# Tuning a minibinder against a Cellulosimicrobium SCP domain

The target is an SCP domain-containing protein from an unclassified Cellulosimicrobium.

Target sequence: MPTPTPEDVPPAEGPADPAGPDGATASDPTPGTGTADGVAPAAGTASAAGVAAPGGAGPGTITAEGAAVVELTNAERAAAGCEPLAVDERLTAAAQLHSEDMDAQGYMDHTSLDGRSPWDRAHAQGYPNPGAENVAKGYRTAQDVVRGWMDSPGHRANILDCGLREIGVGHANGAWTQVFGWG

The starting design, a 67-residue minibinder: MSYEEVKEELRRFIEEAERKVEAGENFTREDSRRAEEISKLLRELPPEERRRLKEEFGEGMSFNGLS

Backbone model:
């Protein structure tokens, strides 16, 4: 049984998204154990346009880790019969800035410390119809965070809502934000 | 809005979300707008009361990113 690190373990040990998780969740696997490598780089997708390398542009440019989340999310959606989500730079900026804030300030919540909601953050980037959000802290890889969300009924429902059209993903040091929109 | 009124709004939203998941129904833009409204109500509660509701409803707080 691998020993989880305090700040790198799955965020929820119960039915909700708790702040500051301490270890394991009821249904969530442990963060990457002995990962020989994460996942292979994402194959060419719509997310590859404008995201050639992490850290080279502003917060609307999806990171490599974020692009991997999009690919895995769309794989789950395809298995459920939904259309793939298209990466939106405005949603990505909202998600990335929130992930950076959660990492820098040491919290996990849909509400920023200054009171902004997921809707406020998306609107601030000019995105008109945000629809849902998933957050997490303590997962090291895109594979682990997507598996964690899919093991949680409410988070899974957000991912598998076939009516959503666009997605943005942010990542900062194990803090993940996945924002969905209606277009 | 009082703690009890916010709790009831939250309960109704979560029950409907659970029904939709069980029935295989998609959420709608109206569900997202209602979730946003509830999120605003939760933020107006004292932090202790908001934390208590999050503990009580557990996984139900995950729908649409309620906080």
């Amino acid at each position: 049984m691998p020993t989880p690190t305090p700040e790198d373990v799955p965020p929820a040990e119960g039915p909700a998204d708790p702040a500051g998780p301490d270890g394991a969740t009821a249904s969530d696997p442990t963060p990457g154990t002995g990962t020989a490598d994460g996942v292979a780089p994402a194959a060419g997708t719509a997310s590859a346009a404008g995201v050639a390398a992490p850290g080279g542009a502003g917060p609307g440019t999806i990171t490599a880790e974020g692009a991997a989340v999009v690919e895995l999310t769309n794989a789950e959606r395809a298995a459920a019969g939904c259309e793939p989500l298209a990466v939106d730079e405005r949603l990505t900026a909202a998600a990335q800035l929130h992930s950076e804030d959660m990492d820098a300030q040491g919290y996990m919540d849909h509400t920023s410390l200054d009171g902004r909601s997921p809707w406020d953050r998306a609107h601030a980037q000019g995105y008109p119809n945000p629809g849902a959000e998933n957050v997490a802290k303590g997962y090291r890889t895109a594979q682990d965070v997507v598996r964690g969300w899919m093991d949680s009924p409410g988070h899974r429902a957000n991912i598998l809502d076939c009516g959503l059209r666009e997605i943005g993903v942010g990542h900062a040091n194990g803090a993940w934000t996945q924002v969905f929109g209606w277009g | 809005m009082s703690y009890e009124e916010v709790k009831e709004e939250l309960r109704r939203f979560i029950e409907e979300a659970e029904r939709k998941v069980e029935a295989g129904e998609n959420f709608t833009r109206e569900d997202s707008r209602r979730a946003e409204e509830i999120s605003k109500l939760l933020r107006e509660l004292p932090p202790e009361e908001r934390r208590r509701l999050k503990e009580e409803f557990g996984e139900g707080m995950s729908f649409n990113g309620l906080s």

The site on the target includes a helix bearing Trp119 and Asp120, a strand from Gly131 to Glu133, and a helical stretch from Pro153 to Asn158. Surrounding loops supply Asp109, His110, Asp161, Cys162 and Trp182. All structures and binding outcomes here are computed, and none has been tested by experiment. Each variant is built on the running best, initially the starting design, and every substitution is in the binder.

## E36Q + F63R

Binder Glu36, in helix 2, rests against target Trp119, while Phe63, in the C-terminal loop, covers target Gly154 and Ala157. The binder bearing E36Q + F63R is predicted to engage the target far less tightly than the running best does. No reliable pose emerges. Arginine may suit the small nonpolar patch poorly, but either substitution could be responsible.

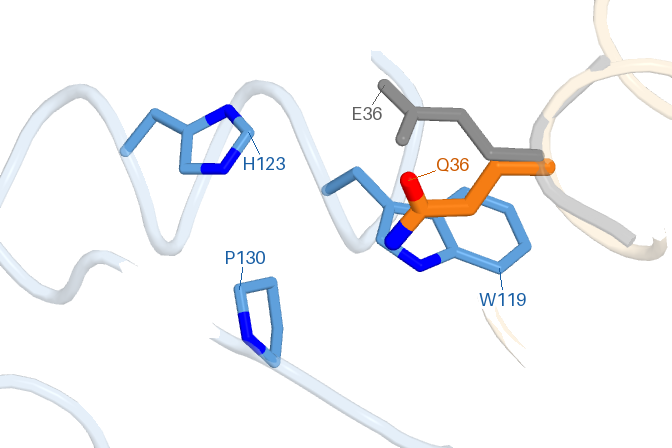
E36Q overlaid on the earlier pose, with the old side chain gray, the new one orange, and target Trp119, His123 and Pro130 blue. These views use one predicted model apiece and draw its polar contacts as dashes; the text follows the consensus of the predictions, so the two can differ.

## S32A

Ser32, in binder helix 2, hydrogen-bonds to target Trp182 and the backbone of Gly131. The computed verdict on S32A is greatly reduced binding. The complex cannot be placed with confidence. Since alanine differs only in lacking the hydroxyl, that polar group probably helps seat the helix.

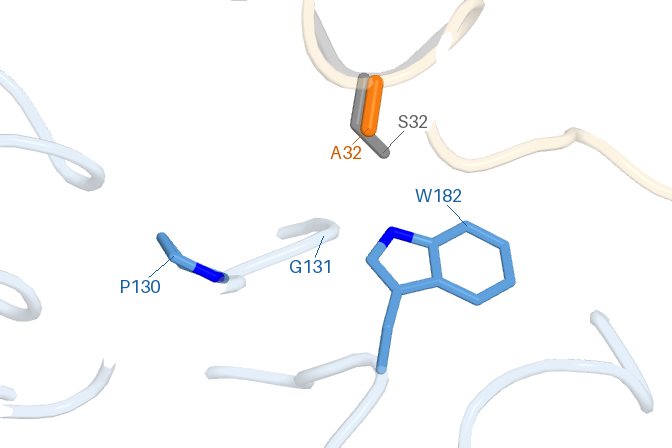
S32A overlaid on the earlier pose, near target Pro130, Gly131 and Trp182.

## F27I + A35Q + E36D + L66F

In the binder's loops, Phe27 touches target Ala157 and Leu66 grazes target His110; in helix 2, Ala35 and Glu36 meet target Trp119. F27I + A35Q + E36D + L66F sharply weakens predicted binding. Without a dependable pose, the loss cannot be traced to any one substitution.

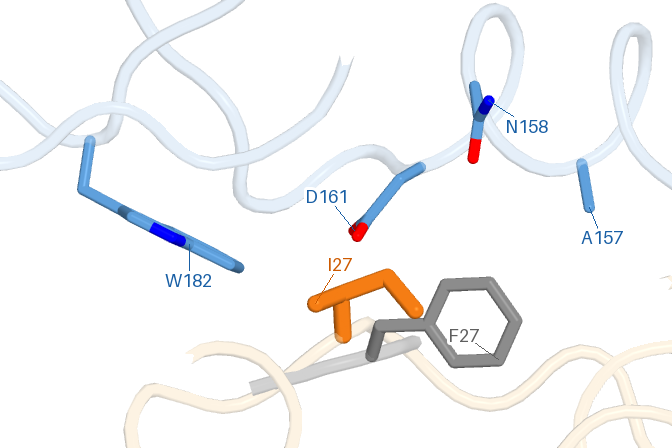
F27I overlaid on the earlier pose, near target Ala157, Asn158, Asp161 and Trp182.

## F63Y

This substitution adds a hydroxyl to the binder ring lying over target Gly154 and Ala157. The F63Y variant is predicted to leave this binder better able to bind the target. The pose shifts, and Tyr63 stays against Gly154. Glycine leaves room for a flat ring to approach the helix backbone, but the hydroxyl has no evident partner, so the gain is unexplained. F63Y is carried forward.

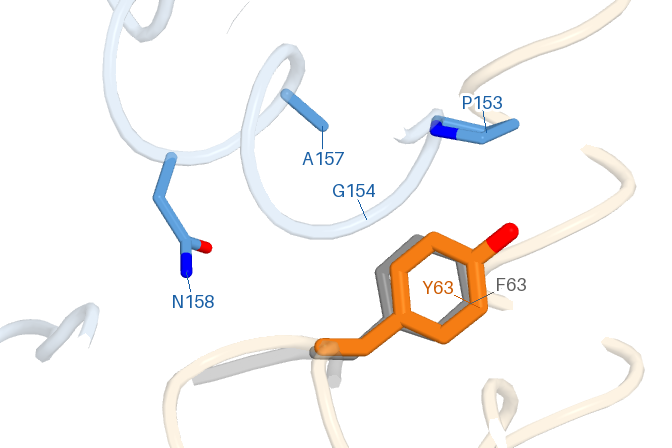
F63Y beside target Pro153, Gly154, Ala157 and Asn158.

## V21A

Val21, in binder helix 1, only brushes target Ala157. For V21A, the model expects binding to fall steeply. No well-defined complex results. So marginal a contact hardly explains the loss; valine may instead support the binder's own fold.

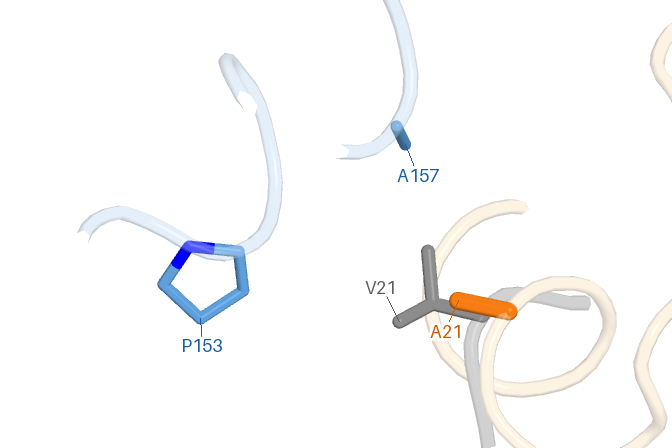
V21A overlaid on the earlier pose, near target Pro153 and Ala157.

## G58H

Gly58, in the loop after binder helix 3, has no persistent target contact. The binder bearing G58H is expected to engage the target much less tightly than the running best does. Its placement becomes uncertain. Glycine permits backbone angles that other residues resist, and the loop may need that freedom.

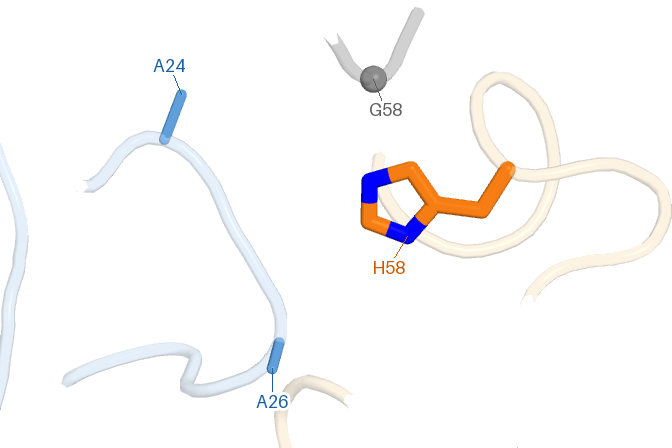
G58H overlaid on the earlier pose, near target Ala24 and Ala26.

## N64P

Binder loop residue Asn64 hydrogen-bonds to the backbone of target Gly131 and, through its own backbone, to target Asn158. The modelled verdict on N64P is severely reduced binding. There is no trustworthy pose. Proline lacks a backbone NH and restricts the chain, either of which could disrupt this hydrogen bonding.

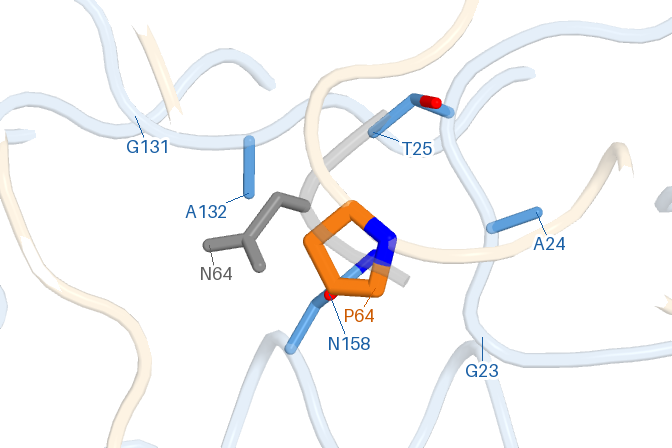
N64P with target residues including Gly131, Ala132 and Asn158.

## E36P + Y63T

Binder Glu36 lies against target Trp119, and binder Tyr63 against target Gly154. E36P + Y63T greatly weakens computed binding. The model finds no convincing arrangement. Proline may distort helix 2 and threonine cannot supply a ring's flat face, though their effects are not separable here.

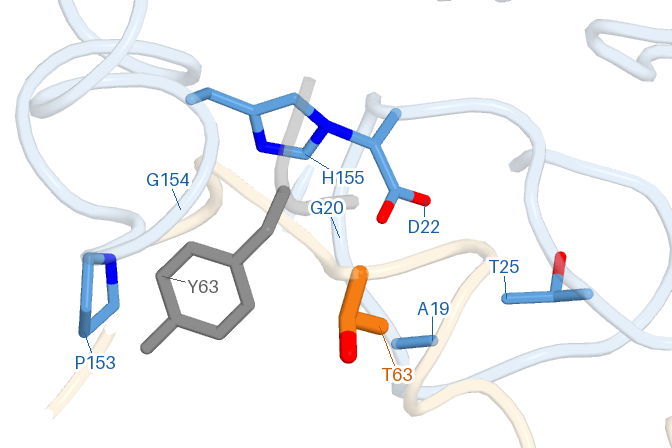
Y63T overlaid on the earlier pose, with target residues including Pro153, Gly154 and His155.

## E36L + S39V + E59T + L66F

Binder Glu36 and Ser39 adjoin target Trp119, while loop residues Glu59 and Leu66 skim target Pro153 and His110, respectively. The E36L + S39V + E59T + L66F variant is predicted to leave this binder far less able to bind the target. Its pose is unresolved. Nonpolar side chains often suit tryptophan, but any such benefit is hidden in this combination.

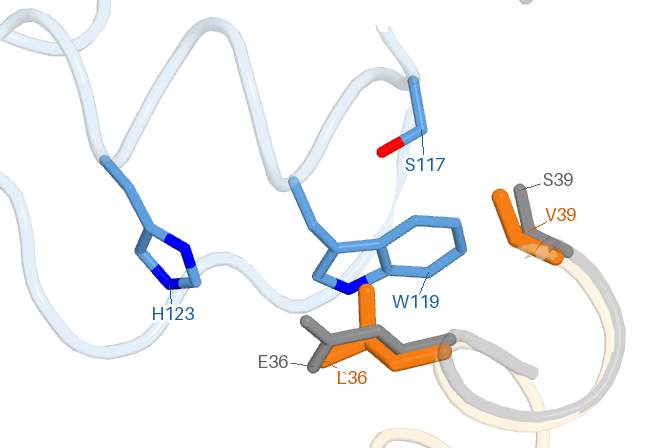
S39V and E36L overlaid on the earlier pose, near target Ser117, Trp119 and His123.

## S62Q + S67G

In the binder's C-terminal loop, Ser62 contacts target Gly154 and His155, and its backbone bonds to Asn158. Binder Ser67 hydrogen-bonds to target Thr111. For S62Q + S67G, the model expects binding to rise.

Gln62 keeps the serine's contacts and adds hydrogen bonds to target His110 and His155. Gly67 gives up the Thr111 bond and only grazes target Asp109 and His110. Glutamine's longer reach is a plausible cause, although a more flexible terminus may contribute. Both substitutions are kept.

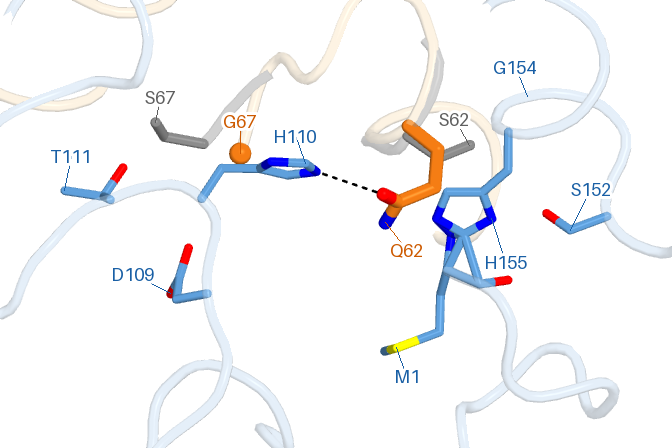
S62Q and S67G with target residues including Asp109, His110, Thr111 and His155.

## A35S + E55R

Binder Ala35 sits against target Trp119, whereas Glu55, in helix 3, has no stable target partner. The binder bearing A35S + E55R is modelled as engaging the target far less tightly than the running best does.

Ser35 still touches Trp119 and Arg55 finds no lasting contact, but the pose moves and binder Gln62 loses its bond to target His110. A hydroxyl may be unwelcome against the indole ring, or the charge reversal may act indirectly.

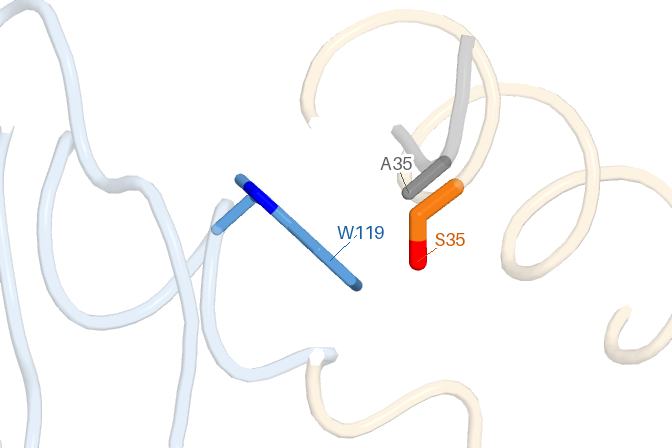
A35S beside target Trp119.

## A35V + E59F

In the running best, Ala35 abuts target Trp119 and loop residue Glu59 hydrogen-bonds to target Ser152. The predicted verdict on A35V + E59F is much reduced binding. No credible pose remains. Branched valine could crowd the tryptophan, and phenylalanine's side chain cannot replace glutamate's hydrogen bond.

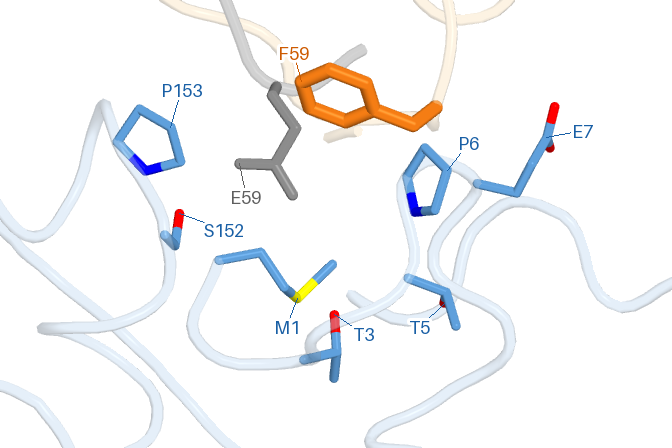
E59F overlaid on the earlier pose, with target residues including Ser152 and Pro153.

## S39Y

Ser39 presents a small side chain from binder helix 2 to target Trp119. S39Y weakens predicted binding. Tyr39 touches target Thr111, Ser117 and Trp119 and hydrogen-bonds to Thr111, yet packing is lost between binder Phe27 and target Asp161, and between binder Arg43 and target Gly115. The bulky ring seems to gain local contact at the expense of fit elsewhere.

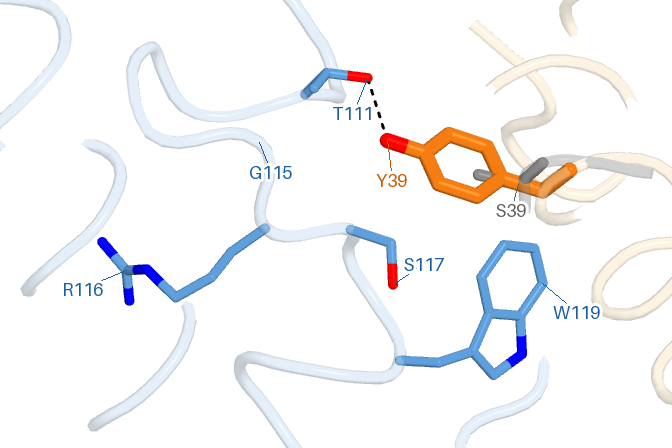
S39Y among target Thr111, Gly115, Arg116, Ser117 and Trp119.

## N64Q

This substitution adds a methylene to binder Asn64, which bonds to the target's Gly131 backbone and to Asn158. The N64Q variant is expected to leave this binder far better able to bind the target.

In a shifted pose, Gln64 reaches target Trp119, pairs backbone to backbone with Glu133 and retains the Asn158 bond. Binder Arg29 now meets target Asn129, and binder Glu36 bonds to target His123, while binder Ser32 loses its Gly131 bond. The longer side chain probably lets the loop settle along the target strand, more than offsetting that loss. N64Q joins the running best.

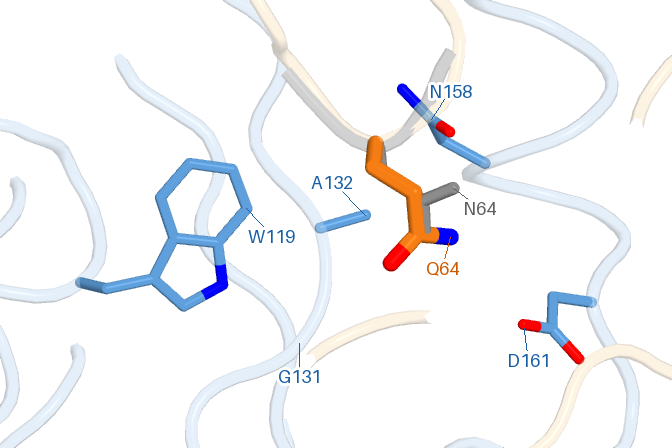
N64Q among target Trp119, Gly131, Ala132, Asn158 and Asp161.

## A17M + R33E + R51L + Q62D

Ala17, Arg33 and Arg51, in binder helices 1, 2 and 3, make no sustained target contact. Binder Gln62 lies on target Gly154 and His155, bonding to His155 and, by its backbone, to Asn158. For A17M + R33E + R51L + Q62D, the model expects binding to rise.

Asp62 keeps the packing and backbone bond but loses the His155 hydrogen bond, and the new helical residues remain unengaged. The pose adjusts, bringing binder Phe27 onto target Ala157. Better overall seating may account for the gain, but no single substitution can be credited. All are retained.

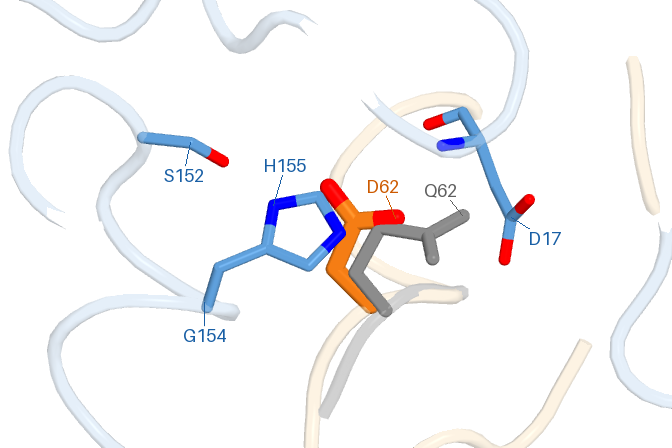
Q62D, with the old binder overlaid on the new pose, near target Asp17, Ser152, Gly154 and His155.

## A17M + R33E + R51L + S62D + F63Y + N64Q + S67G

The overall best design carries these substitutions. Its interface is modelled with confidence, and its predicted binding is far better than the starting design's.

Final sequence: MSYEEVKEELRRFIEEMERKVEAGENFTREDSERAEEISKLLRELPPEERLRLKEEFGEGMDYQGLG

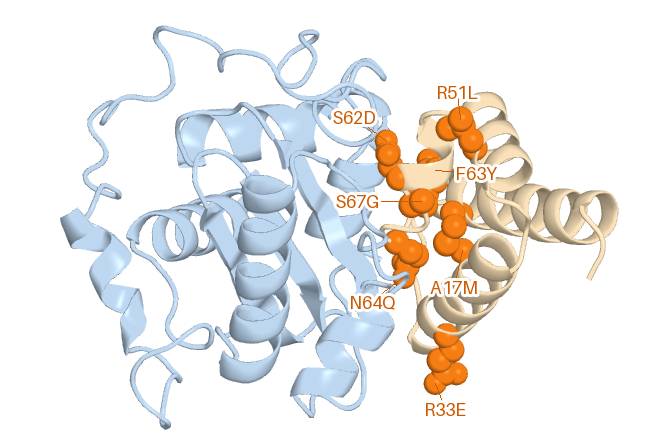
The final complex, with the target pale blue, the binder pale orange and side chains that differ from the start as orange spheres.

## What the target asks of a binder

The predictions favor a binder loop fitted to the target's strand and neighboring helix. Glutamine at binder position 64 gives the clearest gain, touching target Trp119 while its backbone bonds to Glu133 and Asn158. Tyrosine at 63 covers target Gly154 and Ala157. Position 62 accommodates several polar residues, all preserving a backbone bond to Asn158.

Along binder helix 2, the predictions favor serine at 32, bonded to target Trp182, and small residues at 35 and 39 beside target Trp119. Binder Glu36 persists despite the like charge of nearby target Asp120; every replacement fares poorly, though none is tested alone. Around these positions, binder Asn26 and Phe27 hold target Cys162 and Asp161, binder Arg29 and Arg43 meet target Trp182 and Gly115, and binder Lys54 forms a salt bridge with target Asp109.

The predictions disfavor proline at binder position 64, tyrosine at 39 and removal of the Ser32 hydroxyl. They also warn against trimming Val21 or enlarging Gly58, binder residues that appear to matter despite little direct contact with the target.